# Tuning an antibody Fv against Salmonella LeuO

The starting design was an antibody Fv modelled against part of LeuO, a probable helix-turn-helix transcriptional regulator from Salmonella enterica.

Target: MPEVKTEKPHLLDMGKPQLRMVDLNLLTVFDAVMQEQNITRAAHTLGMSQPAVSNAVARLKVMFNDELFVRYGRGIQPTARAFQLFGSVRQALQLGAK

Starting design: VH: EVQLQQSGAELVRAGSSVKMSCKASGYTFTYSYMNWVKQRPGQGLEWIGYIIIGVGTPKYNEKFKGKTTLTVDKSSSTAYMQLRSLTSEDSAVYFCARQDAGTEGELPIYWGQGTTLTVSS VL: DIQMTQTTSSLSASLGDRVTISCRASQDIDKWLNWYQQKPDGTVKLLIYYASKLASGVPSRFSGSGSGTDYSLTISNLEQEDIATYFCQQTFDFPKTFGGGTKLEIK

The predicted pose of the binder on its target:
């Protein structure tokens, strides 16, 4: 049943601190999308391609088991879950910015 | 239940600056988008920008970037808007409007009561 | 920027009337349109979002309709408390622009 890709019990098993450190770039994408409410504008702010930002968002949805962002006009609107996570994400980014 | 209380009316001289506040109160402090909107008589409503409460990075309507500075004080859940180099064109009512994340068929947007700014020469 | 036009700036009607307020966008906004009510004391609240969905706590005598560039707000069975100015706002793209407003008065 699981994919031949390995991480069936998911990165959500937060007993793996190295995965959190590796995921700081994903949290930076999360932050930019929250700020811009638009994938294309977030990509511009980050100096990334729009497909790269979309791929990062897809990984974030898996990591947090939520849609995180839904279509709203030409852009996006965060879910309640995304807002609940935002404080922890901002705190993690502040600590990781050393 | 979120309620927004804005600071009182201001009468200020042209060339000066003013800083007005919008304080959120209610159950739990949560992250949200705090928008600011300008209303001049006969000119309708103009969106100025927003800031995420608790974070502090603003996004501006390009029209207002040189005029306004949006900030927040996380500890008091208060958003601020500063207007500088005031002219008569800045005389207006300014609203804060908080957009929370919606659930199931909701779009929760809450408006403050507005702050009237009068700029005199 | 997307321009929003409310061609009627003021409107007089009698209690019990059915009133329709129009709003036109300069381009297709795919129903990403909100309606707001501003009472005479200046307080503002959301009435309608996504062109036709009622916001929480809004009486069912308010309804919204439209698509593409043309939208309307309808108030059936007009009541004294409905004296207000009504604004549309497109939420399709930044900056999220407003119409000029329509002031509703009771005869």
């Amino acid at each position: 049943m699981p994919e031949v890709k390995t991480e069936k019990p998911h990165l959500l098993d937060m007993g793996k601190p190295q995965l959190r450190m590796v995921d700081l770039n994903l949290l930076t994408v999360f932050d930019a999308v929250m700020q811009e409410q638009n994938i294309t504008r977030a990509a511009h702010t980050l100096g990334m391609s729009q497909p790269a930002v979309s791929n990062a968002v897809a990984r974030l949805k898996v990591m947090f088991n939520d849609e995180l962002f839904v279509r709203y006009g030409r852009g996006i609107q965060p879910t309640a879950r995304a807002f609940q996570l935002f404080g922890s994400v901002r705190q993690a980014l502040q600590l990781g910015a050393k | 239940e979120v309620q927004l209380q804005q600071s009182g009316a201001e009468l200020v001289r042209a060339g000066s600056s003013v800083k007005m506040s919008c304080k959120a109160s209610g159950y739990t402090f949560t992250y949200s988008y705090m928008n600011w909107v300008k209303q001049r008589p006969g000119q309708g409503l103009e969106w100025i920008g927003y800031i995420i409460i608790g974070v502090g990075t603003p996004k501006y309507n390009e029209k207002f970037k040189g005029k306004t500075t949006l900030t927040v004080d996380k500890s008091s859940s208060t958003a601020y808007m500063q207007l500088r180099s005031l002219t008569s064109e800045d005389s207006a009512v300014y609203f804060c409007a908080r957009q929370d994340a919606g659930t199931e068929g909701e779009l929760p947007i809450y408006w403050g009561q507005g702050t009237t700014l009068t700029v005199s020469s | 920027d997307i321009q929003m036009t409310q061609t009627t700036s003021s409107l007089s009607a009698s209690l019990g009337d059915r009133v329709t307020i129009s709003c036109r966008a300069s381009q297709d906004i795919d129903k990403w349109l909100n309606w707001y009510q501003q009472k005479p004391d200046g307080t503002v609240k959301l009435l309608i979002y996504y062109a036709s969905k009622l916001a929480s706590g809004v009486p069912s005598r308010f309804s919204g309709s439209g698509s593409g560039t043309d939208y309307s707000l309808t108030i059936s069975n007009l009541e004294q408390e409905d004296i207000a100015t009504y604004f549309c706002q497109q939420t399709f793209d930044f900056p999220k622009t407003f119409g000029g407003g329509t002031k509703l008065e009771i005869k």

All structures and binding effects here were computed, and none is an experimental finding. Numbering is sequential along each chain; H: and L: mark the binder's heavy and light chains, and unprefixed residues belong to the target.

The heavy chain covered a hydrophobic helical face around Phe83 and Phe86, using H:Tyr31, H:Tyr33, H:Ile52, H:Val55 and H:Ala101. H:Tyr33 and H:Tyr50 hydrogen-bonded to the backbones of Met34 and Gln35, respectively. The light chain lay against Tyr72, Gly73 and Arg74, with L:Asp93 forming salt bridges to Arg41 and Arg74.

## Trial 1: H:A101G

H:Ala101, in CDR-H3, rested against Ala80 and Phe83. With glycine there, predicted binding rose over the start, and the substitution was kept. The glycine only grazed the target, but neighbouring H:Gly102 gained a backbone hydrogen bond with Pro78. Removing the methyl probably let the two main chains meet.

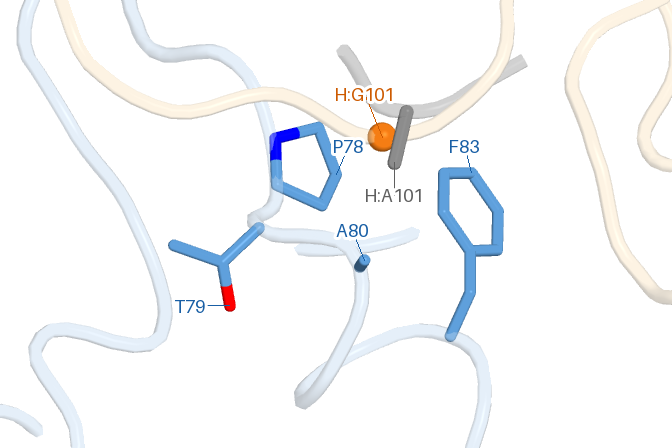
H:A101G beside Pro78, Ala80 and Phe83, with the old side chain gray, the new orange and target residues blue. Throughout, dashed lines are the polar contacts of just the one model drawn; some don't hold up in repeat predictions, and the text doesn't count them.

## Trial 2: H:S32W and H:G101F

H:Ser32, in CDR-H1, brushed Phe83, while H:Gly101 skimmed Pro78 to Ala80 and Phe83. Making both aromatic was predicted to weaken binding greatly. The tryptophan found no steady partner; the phenylalanine met Ala80 and Phe83, but the Pro78 backbone bond disappeared. Bulk at H:101 may have pushed the loop away, though neither substitution was isolated.

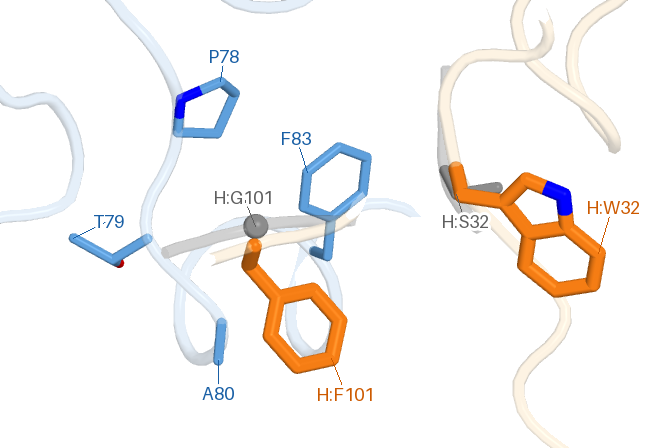
H:G101F and H:S32W, shown with Pro78, Ala80 and Phe83.

## Trial 3: H:Y31D

H:Tyr31, in CDR-H1, lay across Phe83, Phe86 and Gly87. Relative to the best design so far, aspartate left the modelled interaction about as strong, and it was not adopted. Only the Phe83 contact survived, suggesting that the ring's wider reach contributed little.

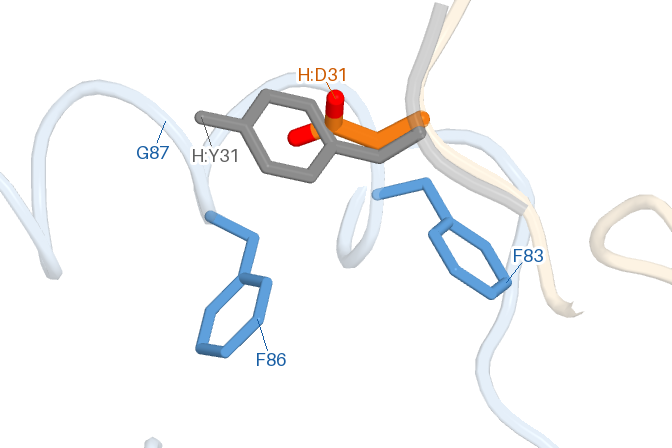
H:Y31D with Phe83, Phe86 and Gly87.

## Trial 4: H:I52V

H:Ile52, in CDR-H2, touched Gln35 and Phe86. Shortening it to valine impaired predicted binding. Valine held Phe86 but no longer packed against Gln35, which gained a hydrogen bond from H:Thr57. That bond apparently did not repay the lost packing.

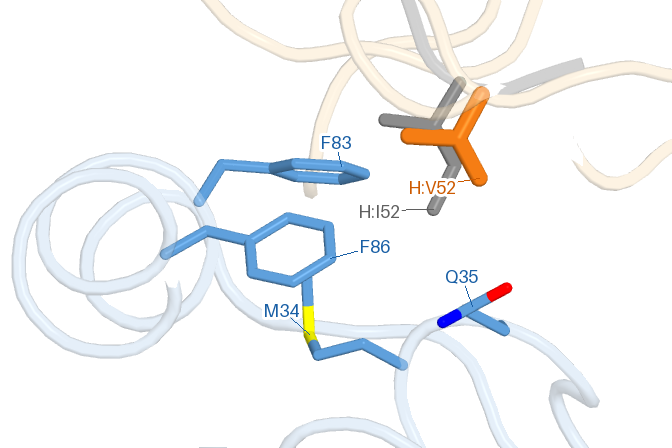
H:I52V among Met34, Gln35, Phe83 and Phe86.

## Trial 5: H:I52V and H:E104K

The same shortening beside Gln35 and Phe86 came with a charge reversal at H:Glu104, a CDR-H3 residue just reaching Val70. The modelled interface was far less stable than in the best design so far. Valine scarcely reached Phe86, lysine had no lasting contact, and both the H:Lys59 salt bridge to Glu36 and the Pro78 backbone bond were lost. Since valine alone cost less, lysine probably added damage, perhaps by unsettling CDR-H3.

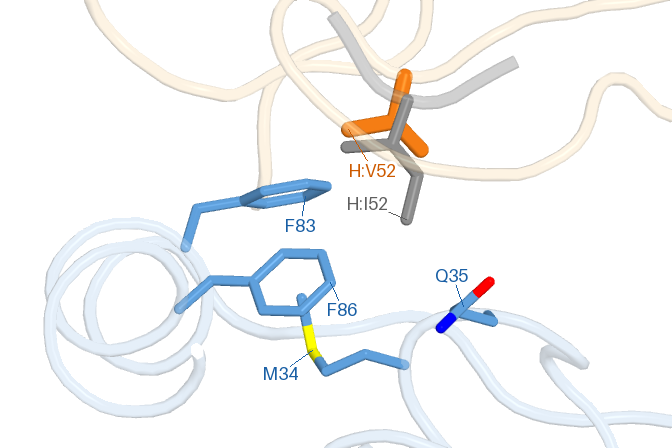
H:I52V with Met34, Gln35, Phe83 and Phe86.

## Trial 6: H:G102T

H:Gly102, in CDR-H3, supplied the backbone bond to Pro78. The prediction for threonine was better, and it was carried forward with H:A101G. Threonine preserved that bond, added another to the Ala80 backbone and leaned on Gln77. Its branched side chain plausibly favored the extended shape suited to pairing with a target strand.

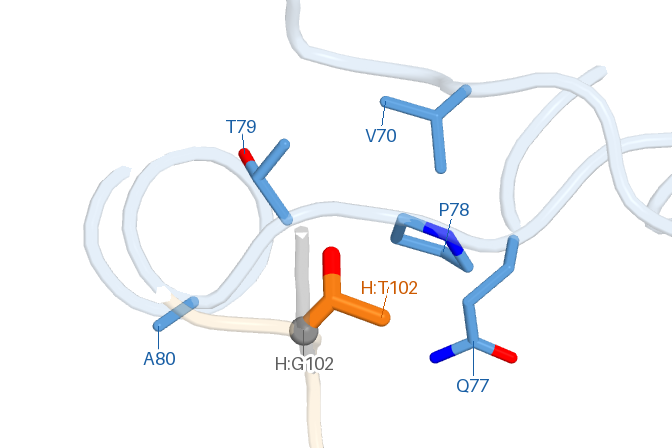
H:G102T alongside Val70, Gln77, Pro78 and Ala80.

## Trial 7: H:Y31D and L:D93G

H:Tyr31 still covered Phe83, Phe86 and Gly87, and L:Asp93, in CDR-L3, was salt-bridged to Arg74. With both replaced, computed binding fell sharply. The pose shifted: H:Asp31 retained only Phe83, L:Gly93 merely grazed Arg41, H:Thr102 lost its Ala80 bond and L:Phe94 left Gln37. As H:Y31D had been neutral earlier, losing the light-chain carboxylate was the likelier cause.

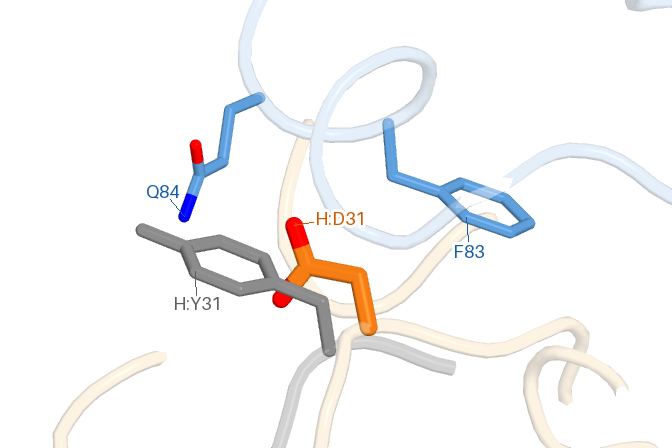
H:Y31D near Phe83 and Gln84, with the old binder superposed on the new pose.

## Trial 8: H:G105D and L:D93G

H:Gly105, in CDR-H3, had no regular target partner, whereas L:Asp93 held Arg74. This pair of substitutions was predicted to weaken binding severely. H:Asp105 engaged nothing steadily, and the Arg74 salt bridge and Ala80 backbone bond vanished again. The shared L:D93G was the natural suspect, although it was never tried alone.

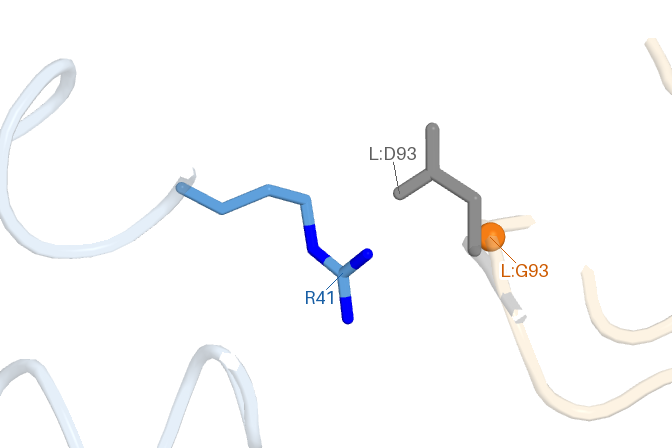
L:D93G near Arg41, with the old binder superposed on the new pose.

## Trial 9: H:V55P and H:D100G

H:Val55, in CDR-H2, sat against Phe86 and Arg90; H:Asp100, in CDR-H3, bonded to Gln77 through its backbone. Together the substitutions made the modelled interaction weaker than in the best design so far. Both positions kept those contacts, while H:Tyr31 traded Gly87 for Gln84. The contacts did not explain the loss.

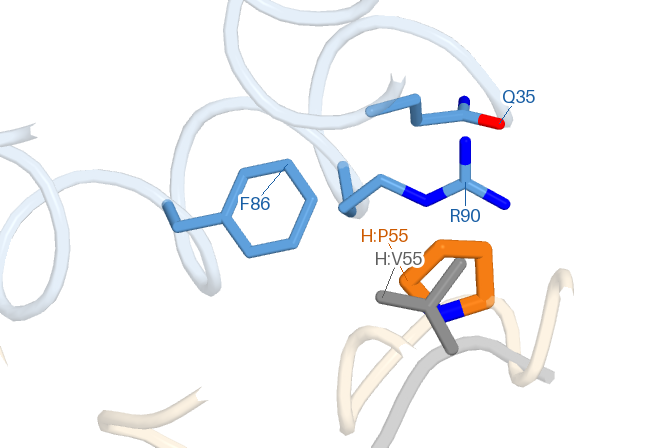
H:V55P with Gln35, Phe86 and Arg90.

## Trial 10: H:Y31R and L:N34Y

H:Tyr31 spanned Phe83, Phe86 and Gly87, and L:Asn34, in CDR-L1, lightly touched Tyr72. Introducing arginine and tyrosine badly impaired predicted binding. Arginine lost Phe86, although L:Tyr34 packed against Tyr72 and, like L:Thr91, gained a hydrogen bond to it. Positive charge on the hydrophobic face or crowding by the new ring may have outweighed those gains.

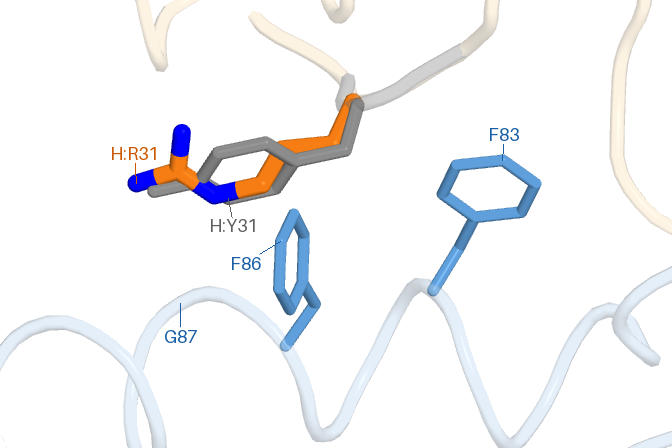
H:Y31R with Phe83, Phe86 and Gly87.

## Trial 11: H:Y50F

H:Tyr50, in CDR-H2, lay on Gln37 and hydrogen-bonded to the Gln35 backbone. Without its hydroxyl, the interface was predicted to be less stable. Phenylalanine kept the packing but could not make the bond, and L:Phe94 slipped off Gln37. The hydroxyl probably served as an anchor.

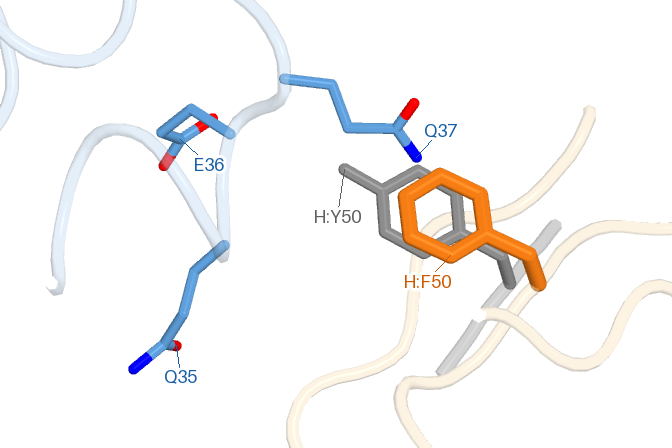
H:Y50F beside Gln35, Glu36 and Gln37.

## Trial 12: H:Y31D

Aspartate again replaced the tyrosine over Phe83, Phe86 and Gly87, this time as the sole change to the design carrying H:Thr102. The prediction showed no real difference, so the best design so far stood. Contact narrowed to Phe83, and the ring again seemed dispensable.

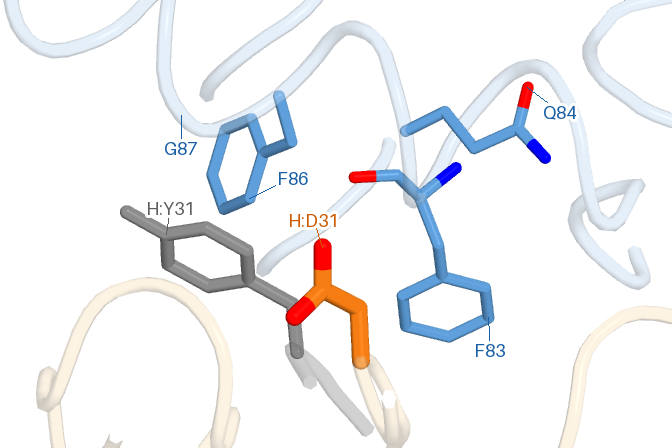
H:Y31D with Phe83, Gln84, Phe86 and Gly87.

## Trial 13: H:Y31D and L:W32M

The same heavy-chain substitution came with methionine in place of L:Trp32, which pressed against Arg71, Tyr72 and Gly73 from CDR-L1. Predicted binding went up, and both were kept.

H:Asp31 touched Phe83 as before, but the light chain rearranged its contacts. Methionine settled on Gly75, L:Tyr49 took up Tyr72, L:Tyr50 bonded to the Gly73 backbone, and the L:Phe92 backbone bonded to Asn38. The H:Lys59 bridge to Glu36 and the L:Phe94 contact with Gln37 were lost. Given trial 12, the gain pointed to L:W32M, whose slimmer, flexible side chain may have let its neighbours approach.

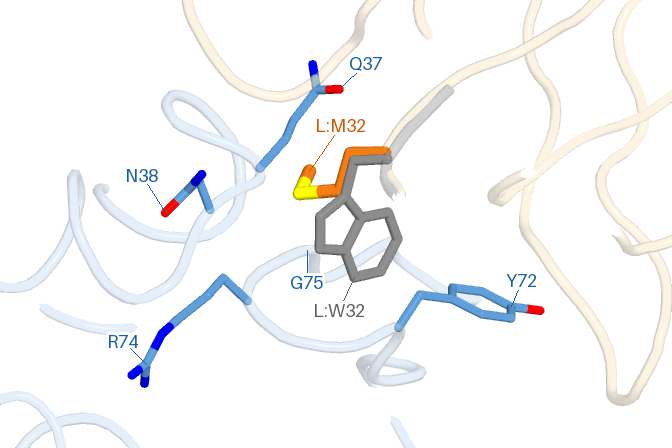
L:W32M with Asn38, Tyr72, Arg74 and Gly75, the old binder superposed on the new pose.

## Trial 14: L:F94K

L:Phe94, in CDR-L3, now rested on Glu36. Lysine there was predicted to weaken binding. It formed a salt bridge with Glu36 and a hydrogen bond to the Gln35 backbone, and H:Lys59 came against Gln35, but L:Lys96 lost its bond to Gln37. Stripping water from another charge near L:Lys96 may have cost more than the new bonds returned.

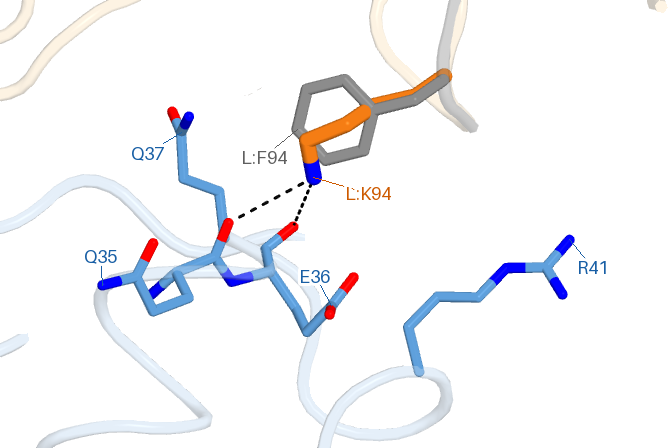
L:F94K among Gln35, Glu36, Gln37 and Arg41.

## Trial 15: L:D93Q

In the best design so far, L:Asp93 packed against Arg41 and formed a salt bridge with it. Glutamine made the predicted interaction far weaker. The variant could not be placed reliably, leaving its contacts unknown, but the result agreed with both glycine variants in suggesting a need for negative charge here.

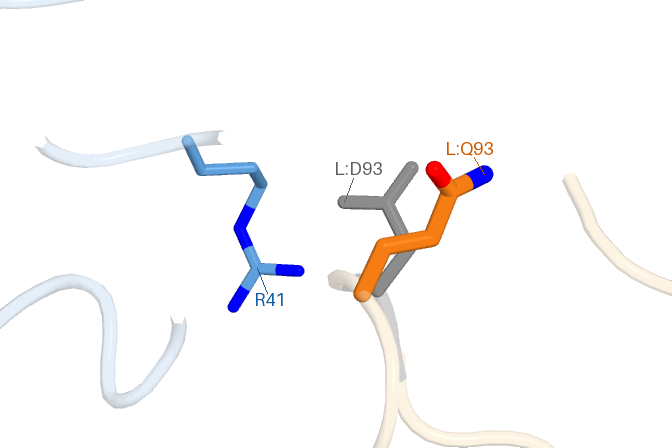
L:D93Q near Arg41, with the variant superposed on the earlier design's pose.

## Trial 16: H:G101L

H:Gly101 made only glancing contact with Pro78, Thr79, Ala80 and Phe83. Introducing leucine greatly impaired computed binding. No trustworthy binding geometry emerged, so crowding was only an inference, though one consistent with the alanine and phenylalanine results.

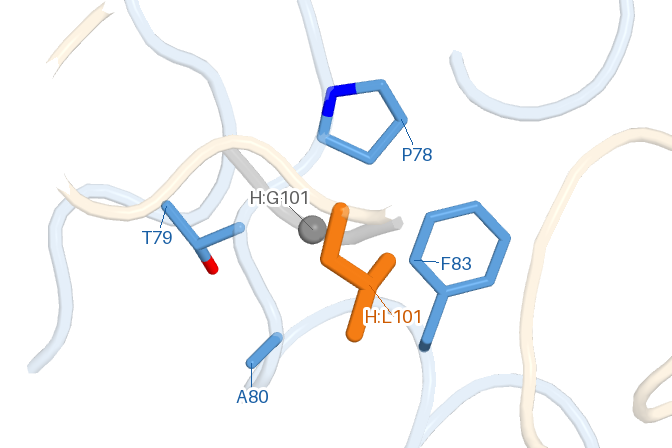
H:G101L with Pro78, Thr79, Ala80 and Phe83.

## The final design and what LeuO wants

The best design overall came from trial 13 and carried H:Y31D, H:A101G, H:G102T and L:W32M. It was predicted to bind far better than the start, with a confidently modelled interface.

Final design: VH: EVQLQQSGAELVRAGSSVKMSCKASGYTFTDSYMNWVKQRPGQGLEWIGYIIIGVGTPKYNEKFKGKTTLTVDKSSSTAYMQLRSLTSEDSAVYFCARQDGTTEGELPIYWGQGTTLTVSS VL: DIQMTQTTSSLSASLGDRVTISCRASQDIDKMLNWYQQKPDGTVKLLIYYASKLASGVPSRFSGSGSGTDYSLTISNLEQEDIATYFCQQTFDFPKTFGGGTKLEIK

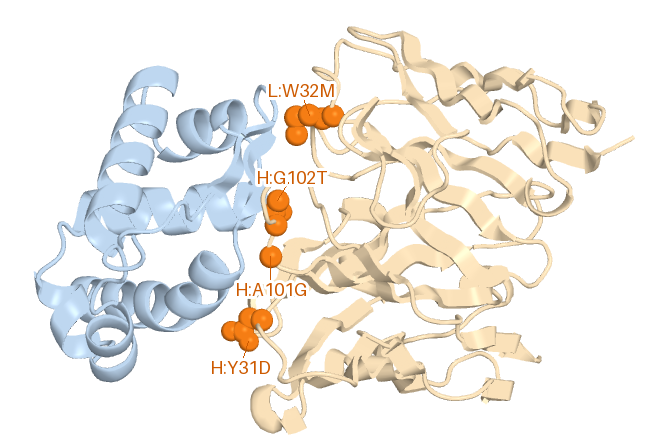
The final complex, with the target pale blue, the binder pale orange and side chains differing from the start as orange spheres.

The predictions favored a CDR-H3 that paired its backbone with Pro78, with glycine at H:101 and threonine at H:102. Over Phe83 and Phe86, the best model kept hydrophobic cover from H:Tyr33, H:Ile52 and H:Val55, with isoleucine preferred to valine at H:52, while H:31 accepted tyrosine or aspartate. The predictions also favored the H:Tyr50 hydroxyl at the Gln35 backbone, aspartate at L:93 near Arg41 and Arg74, phenylalanine over lysine at L:94, and flexible methionine over tryptophan at L:32. They argued against bulk at H:101, removing the charge at L:93, and assuming that an added hydrogen bond or salt bridge would repay whatever it displaced.